Mutating a minibinder against a Vibrio glycerol dehydratase reactivase subunit

A phenylalanine in a loop near the target's C-terminus stood out at this site, offering a binder both an aromatic ring to pack against and a backbone to hydrogen-bond with. The target was a Vibrio protein of the glycerol dehydratase reactivase beta/small subunit family, and its partner was a 77-residue minibinder. Every structure and every change in binding described here was computed, and none was measured.

Target sequence: MNLFVDNKPSIHIRYNSSEFPSEWQEVLFGIEEESIPFQLEEIANQELISQAYEASQLSALSVGIACTEQEMVIHQKNLPEEAPLFTANTRTIHNSAALRALGNNAARLVKGIPFKNTFDQTGE

Starting binder: NDNDPFSAKPMIKPLKALGKEYVKVKNLLKSGKMDPKEALQKIEDIIDLFILLVRQSFGVVLTKDEAKKMLEELAQQ

Predicted starting complex, target first:
Amino acid sequence: MNLFVDNKPSIHIRYNSSEFPSEWQEVLFGIEEESIPFQLEEIANQELISQAYEASQLSALSVGIACTEQEMVIHQKNLPEEAPLFTANTRTIHNSAALRALGNNAARLVKGIPFKNTFDQTGE
Amino acid sequence: NDNDPFSAKPMIKPLKALGKEYVKVKNLLKSGKMDPKEALQKIEDIIDLFILLVRQSFGVVLTKDEAKKMLEELAQQ
């Protein structure tokens, strides 16, 4: 049996929990706002840098994200594995505007256009 | 190292990392350890990402030749 597989280009997002963490929901809205598709995949392990890197390698859009309830890593296919583009923690980025902008920037990374100010100017 | 913890801070690590990756891929191409088509495509993609990150960090739009030169210089740091 040969099935037609409709494989759409998307940002690959991996999460380590039974459902996508609500702490990061505004990030998803931010990606959608920029008209970039994403797909979600539950993972069993918490090696976020490796998971985000692997996701970026599999993504036809070259962007991979991995998260727990507390941390999020955004990676790009052409960075070395140990050097993700962004890391975020709910202790340092938690307001909805900043989280929305983080999602915008994941999408803008796909588009190759400049980022919004996502990281609080007071953050690390 | 900078004196202002917020100046240019988010992008410095990725920029240096791209320099190292650029030289690594060029060496793999020269040594025949990477498929030439794959290596040349990855080199082009690294250059494009580098140009974006420099624009984001410093407001400067590099040409590809300028980006290649800077990537090589950063790899030596």

That phenylalanine, target Phe115, met Leu52, Leu53 and Gln56 of the binder's second helix. Earlier in the same helix, Leu49 rested on target Gln76 and Leu79, and Lys42 hydrogen-bonded to target Asn78 and the Lys77 backbone. The binder's first helix, from Met11 to Glu21, lay along target Leu79, Pro80, Leu85 and Phe86. All mutations were in the binder, each made on the best design so far and compared with it.

Mutant 1. Leu18Val + Gln56Pro had a strongly negative predicted effect. In the first helix, the shorter valine scarcely reached target Leu79. In the second, proline still touched target Phe115 but lost the hydrogen bond to its backbone, plausibly because proline has no amide hydrogen to donate. Binder Met11 also left target Leu85. The blame could not be divided between the mutations, and the starting design was kept.

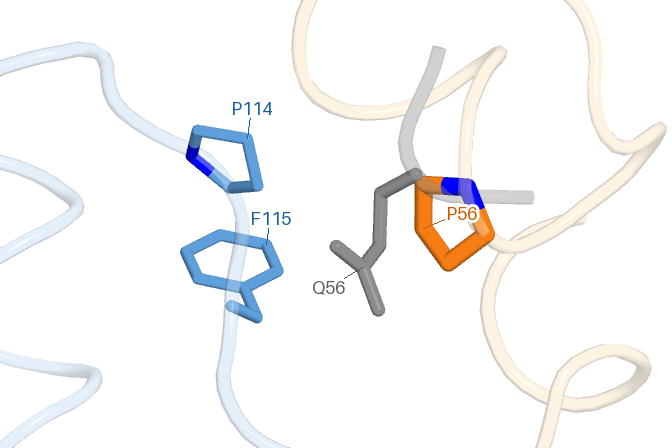
Gln56Pro beside target Pro114 and Phe115, with the old side chain in gray, the new one in orange and target residues in blue. The close-ups each come from a single predicted structure, whose polar contacts are dashed; some don't hold up in repeat predictions, and the text doesn't count them.

Mutant 2. Pro14Gln + Glu21Met, both in the first helix, left predicted affinity about the same. Gln14 exchanged proline's contact with target Leu85 for one with Leu79 and a hydrogen bond to the Pro84 backbone. Met21 lay against target Pro80, as the glutamate had. Gains and losses may have balanced, and neither mutation was retained.

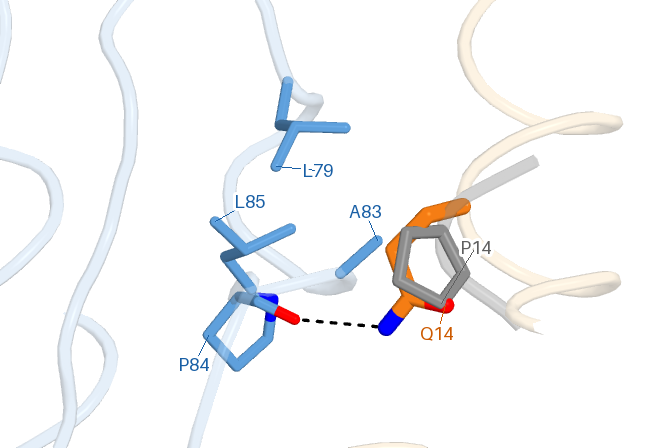
Pro14Gln with target Leu79, Ala83, Pro84 and Leu85.

Mutant 3. Asp4Asn + Pro14Val outperformed the starting design in silico and became the best design so far. In the binder's N-terminal loop, Asn4 reached target Phe119, where aspartate had made no lasting contact. Val14 kept proline's contact with target Leu85 and added Leu79, a natural setting for a branched hydrophobic side chain. Elsewhere, binder Asp45 and Leu49 settled against target Asn78 and binder Gln56 bonded to the target's Arg108 backbone, while binder Met11, Ala17 and Lys42 gave up contacts. This mutant alone could not show which mutation mattered.

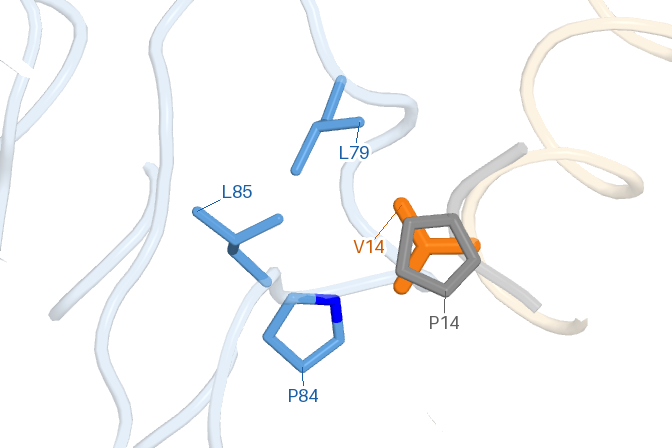
Pro14Val with target Leu79, Pro84 and Leu85.

Mutant 4. Asn3Asp + Asn4Asp was roughly neutral in silico and was not kept. Asp3 leaned on target Thr92, which the asparagine had only grazed, and the restored Asp4 still touched target Phe119. Since position 4 could revert without evident cost, Val14 looked the likelier source of the preceding gain, unless Asp3 was compensating.

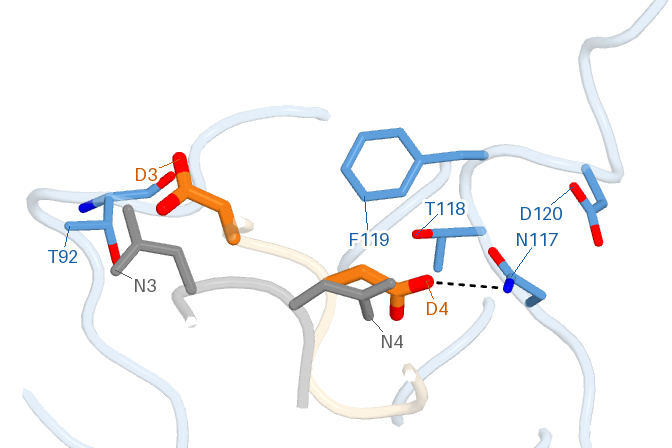
Asn3Asp + Asn4Asp near target Thr92, Asn117, Thr118 and Phe119.

Mutant 5. With Asn3Asp alone, predicted affinity was essentially unchanged, and Asn3 stayed. Either side chain only brushed target Thr92. Compensation by Asp3 therefore seemed unlikely, which strengthened the case for Val14.

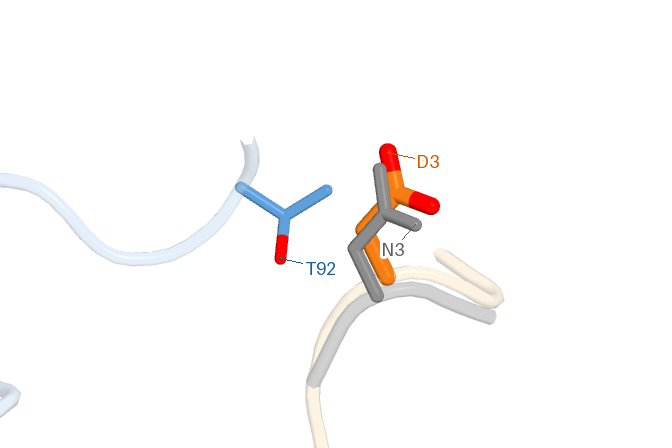
Asn3Asp beside target Thr92.

Mutant 6. Pro5Tyr + Leu53Val gave much lower predicted affinity and was discarded. In the binder's loop, Pro5 had nestled against target Phe86, Ile93 and Phe119, whereas tyrosine found no stable partner. In the second helix, Leu53 had spanned target Leu85 and Phe115, but valine hardly reached even Leu85. The whole binder shifted on the target. Either loss of hydrophobic packing, or both, could have been responsible.

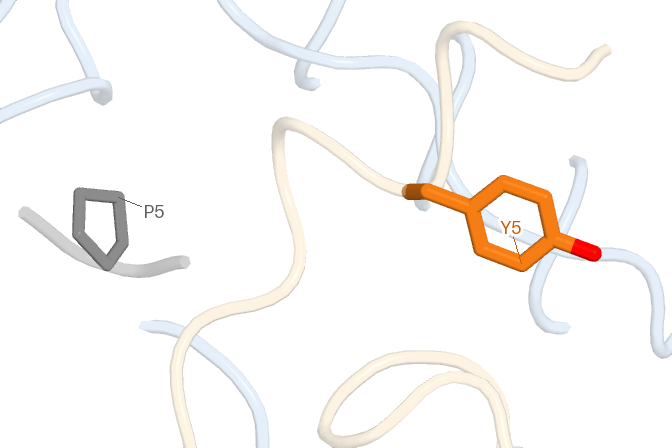
Pro5Tyr, with the old binder laid onto the new pose and no target residue near enough to draw.

Mutant 7. Leu52Met + Gln56Phe underperformed the best design so far in silico and was dropped. Met52 contacted target Leu109 in place of Gly112. Phe56 spread across target Leu109 and the loop from Gly112 to Pro114, but glutamine's hydrogen bonds to the target backbone at Arg108 and Ile113 disappeared, as did the main-chain bond with Phe115. The ring may have disturbed the fit against this loop, although its effect could not be separated from the methionine's.

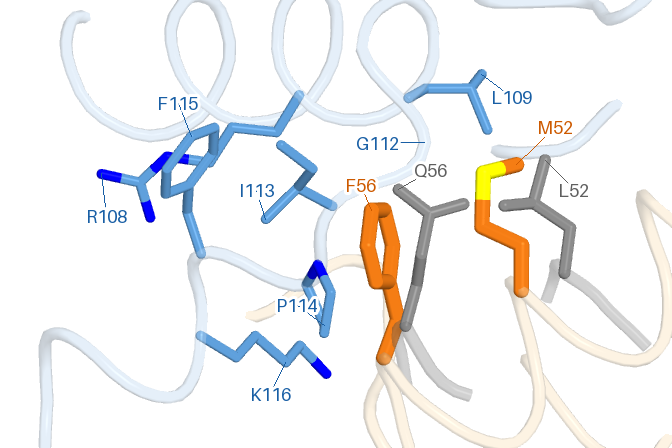
Leu52Met + Gln56Phe with target Arg108, Leu109 and Gly112 through Lys116.

Mutant 8. For Glu21Asp the predicted effect was positive, and this mutant became the best design so far. Aspartate kept the negative charge and the contact with target Pro80 on a side chain shorter by one methylene. Away from the mutation, binder Phe6 gained a contact with target Ala101. The binder may have seated a little differently, but the contacts at position 21 did not explain the gain.

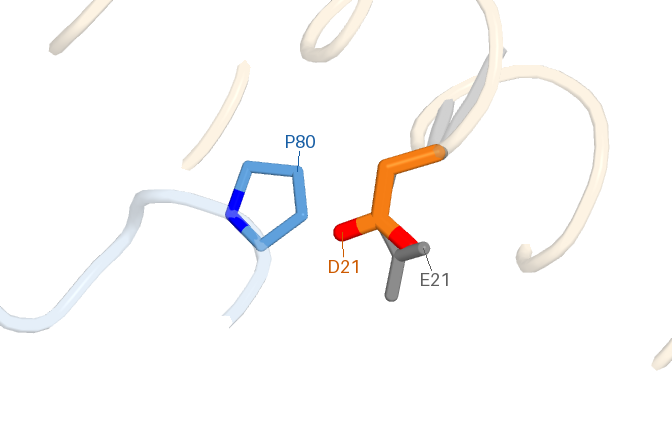
Glu21Asp beside target Pro80.

Mutant 9. Phe6Leu + Arg55Tyr made no clear difference to predicted affinity and was set aside. In the binder's loop, Phe6 had lain among target Phe86, Ala101, Leu102 and Asn105, whereas leucine touched Phe119 instead. In the second helix, Tyr55 rested on target Pro114, where arginine had merely skimmed Gly112. Either the tyrosine offset a loss, or Phe6 mattered less than its contacts suggested.

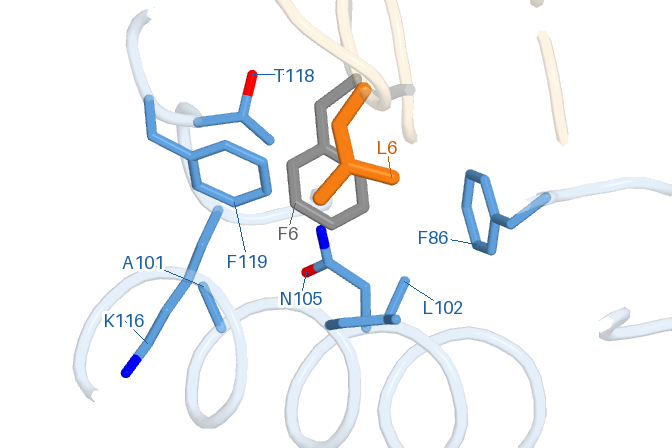
Phe6Leu with target Phe86, Ala101, Leu102, Asn105 and Phe119.

Mutant 10. Gln56Glu lowered predicted affinity sharply, so glutamine stayed. Glutamate, almost identical in shape, kept the packing along the target loop and the hydrogen bonds with Ile113 and Phe115. It lost the bond to the target's Arg108 backbone, and binder Leu52 came away from target Gly112. Glutamine's amide can donate hydrogen bonds to backbone carbonyls, which a carboxylate cannot. The likely cost was a negative charge held near those oxygens and partly shielded from water.

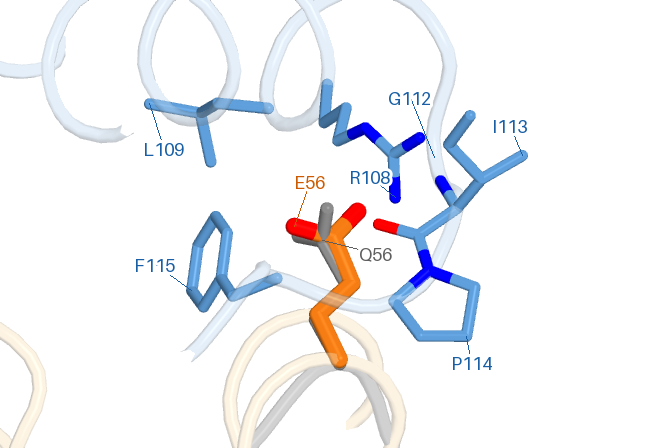
Gln56Glu with target Arg108, Leu109 and Gly112 through Phe115.

Mutant 11. Leu52Gln performed on a par with the best design so far in silico and was not adopted. Glutamine preserved the contact with target Gly112 and added a hydrogen bond to the Leu109 backbone. A polar group gives up bonds to water when it enters an interface, which may be why the new bond brought no net benefit.

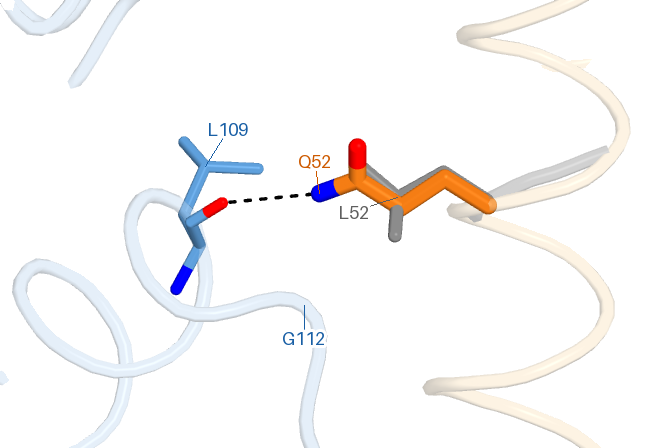
Leu52Gln with target Leu109 and Gly112.

Mutant 12. The predicted effect of Leu49Ala was negative, and leucine was retained. From the second helix it had covered target Gln76, Asn78 and Leu79, while alanine made only glancing contact with Asn78. The truncation probably left a gap in the interface, which a new contact between binder Leu18 and target Pro80 did not make up for.

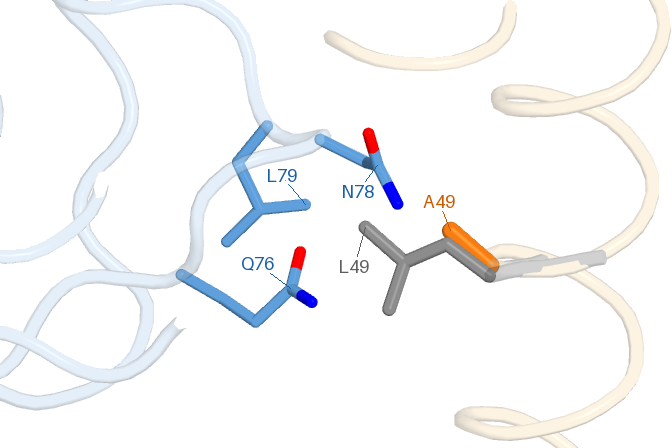
Leu49Ala with target Gln76, Asn78 and Leu79.

Mutant 13. Arg55Tyr on its own had a neutral predicted effect and was not carried forward. Tyrosine again replaced a faint contact at target Gly112 with packing against Pro114. Aromatic rings often pair well with proline, but no benefit appeared here. By inference, the tyrosine had not been hiding a large penalty from Phe6Leu in mutant 9.

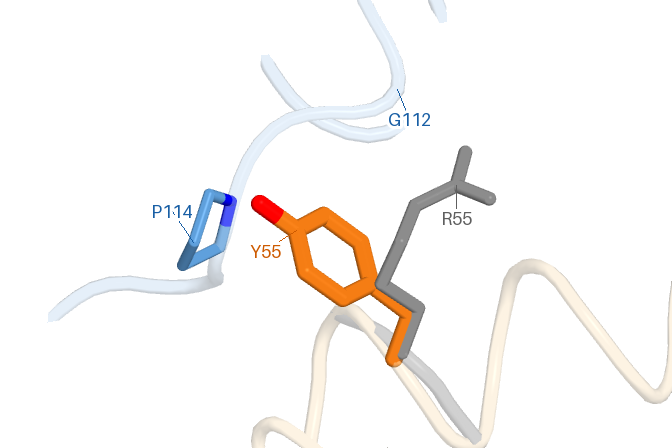
Arg55Tyr with target Gly112 and Pro114.

Mutant 14. Leu49Lys underperformed by a wide margin in silico and was rejected. The complex could not be modelled reliably, so no contacts could be assigned to the lysine. Taken with the alanine result, this suggested that the surface formed by target Gln76, Asn78 and Leu79 favored nonpolar bulk and accommodated a positive charge poorly.

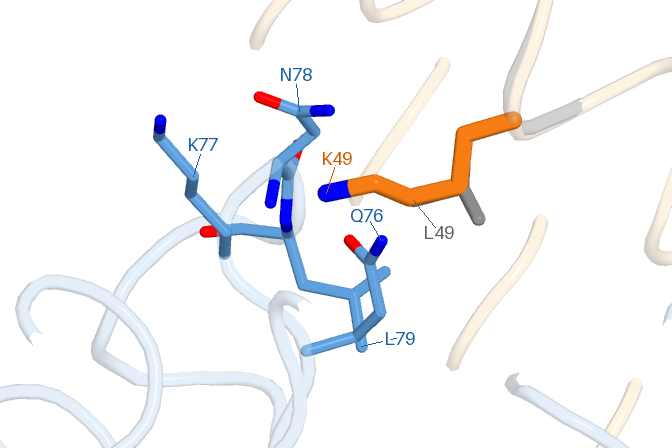
Leu49Lys laid onto the earlier design's pose, with target Gln76, Lys77, Asn78 and Leu79.

Mutant 15. With Gln56Trp, predicted affinity was far lower, and the mutation was dropped. Tryptophan lay broadly over target Arg108, Leu109 and Gly112 through Phe115, and still bonded to the Ile113 backbone. However, the bond to target Arg108 and the main-chain bond with Phe115 were gone. Binder Leu53 also lost target Phe115, and binder Phe6 lost target Ala101. The large indole probably wedged the helix away from the loop, so a wider footprint came with a poorer fit.

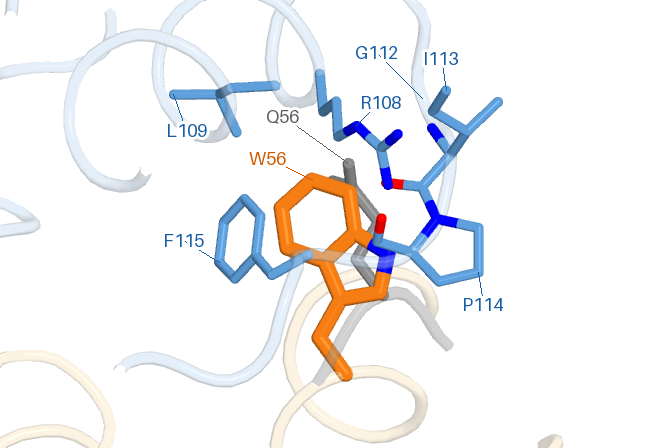
Gln56Trp with target Arg108, Leu109 and Gly112 through Phe115.

Mutant 16. Asn4Ser + Leu52Lys left predicted affinity about where it was, and neither mutation was kept. Asn4 had hydrogen-bonded to target Asn117 and touched Phe119, while serine only grazed Asn117. Binder Asn3 and Phe6 lost contacts too. Lys52 moved from target Gly112 to Leu109, packing there and bonding to its backbone. Both positions appeared tolerant, although opposing effects could have cancelled.

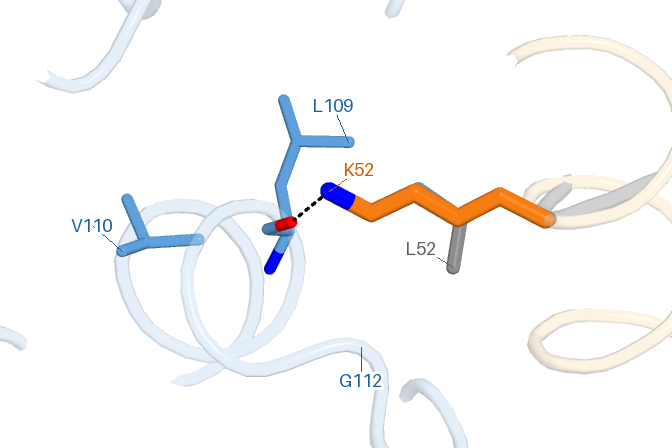
Leu52Lys with target Leu109, Val110 and Gly112.

Mutant 17. Gln56Ala roughly matched the best design so far in silico, without replacing it. Alanine gave up the hydrogen bonds to target Arg108 and Ile113 but kept both the packing and the main-chain bond with Phe115. Glutamine's side-chain bonds thus seemed dispensable. The other substitutions here had more plausibly suffered from what they introduced: a charge with glutamate, or a ring that disrupted the backbone pairing with tryptophan, and perhaps with phenylalanine and proline.

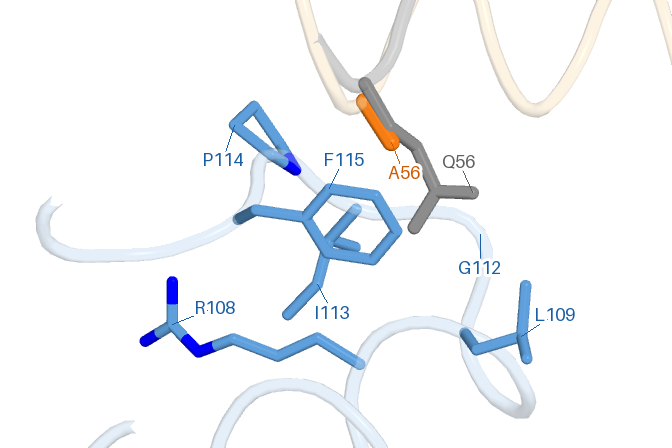
Gln56Ala with target Arg108, Leu109 and Gly112 through Phe115.

Mutant 18. Asp45Asn produced no appreciable change in predicted affinity, and aspartate remained. Both side chains reached from the second helix to rest on target Asn78, suggesting that this contact with a neutral amide did not depend on charge.

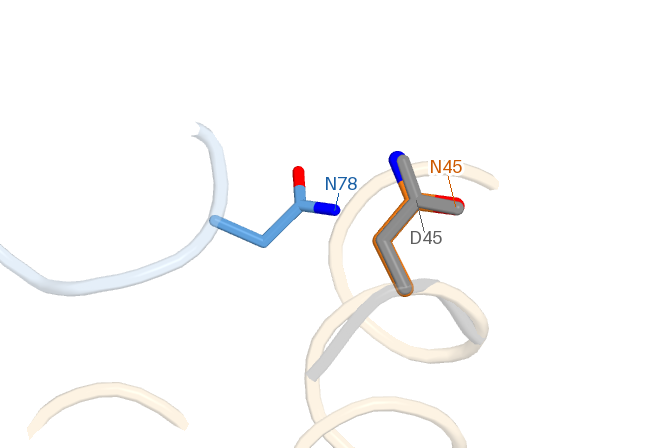
Asp45Asn beside target Asn78.

The best design overall was mutant 8, which carried Asp4Asn + Pro14Val + Glu21Asp. It far outperformed the starting design in silico, and its interface was modelled with confidence.

Final binder: NDNNPFSAKPMIKVLKALGKDYVKVKNLLKSGKMDPKEALQKIEDIIDLFILLVRQSFGVVLTKDEAKKMLEELAQQ

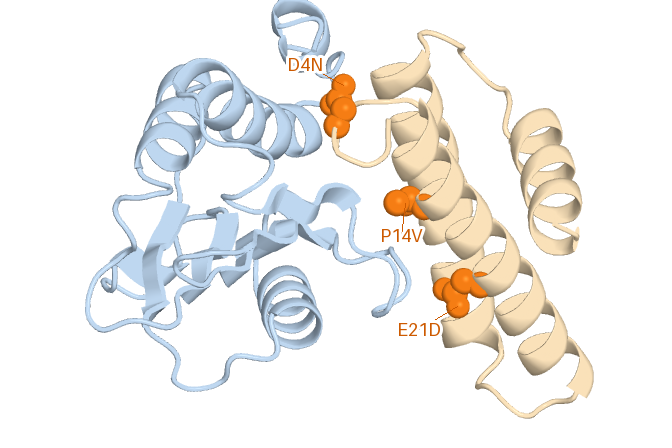
The final complex, with the target in pale blue, the binder in pale orange and the side chains that differ from the start as orange spheres.

The predictions favored a binder that covered target Leu79, Leu85 and Phe115 with medium-sized hydrophobic side chains. Binder Leu49 had the most direct support, since both alanine and lysine did worse. Valine at binder position 14, bridging the target leucines, was the probable source of one gain. Binder Leu18, Leu53 and Pro5 seemed worth preserving, though each was changed only alongside another residue. Beside target Pro80, aspartate was preferred to glutamate at binder position 21, for reasons that remained unclear.

At binder position 56, the predictions favored an uncharged residue, glutamine or alanine, that let the main chain pair with target Phe115. Binder positions 3, 4, 6, 45, 52 and 55 appeared more forgiving, and added contacts there brought no clear predicted gain. The changes to avoid were truncation or positive charge at position 49, negative charge or a bulky aromatic ring at position 56, and possibly proline at 56 or shorter side chains at 18 and 53.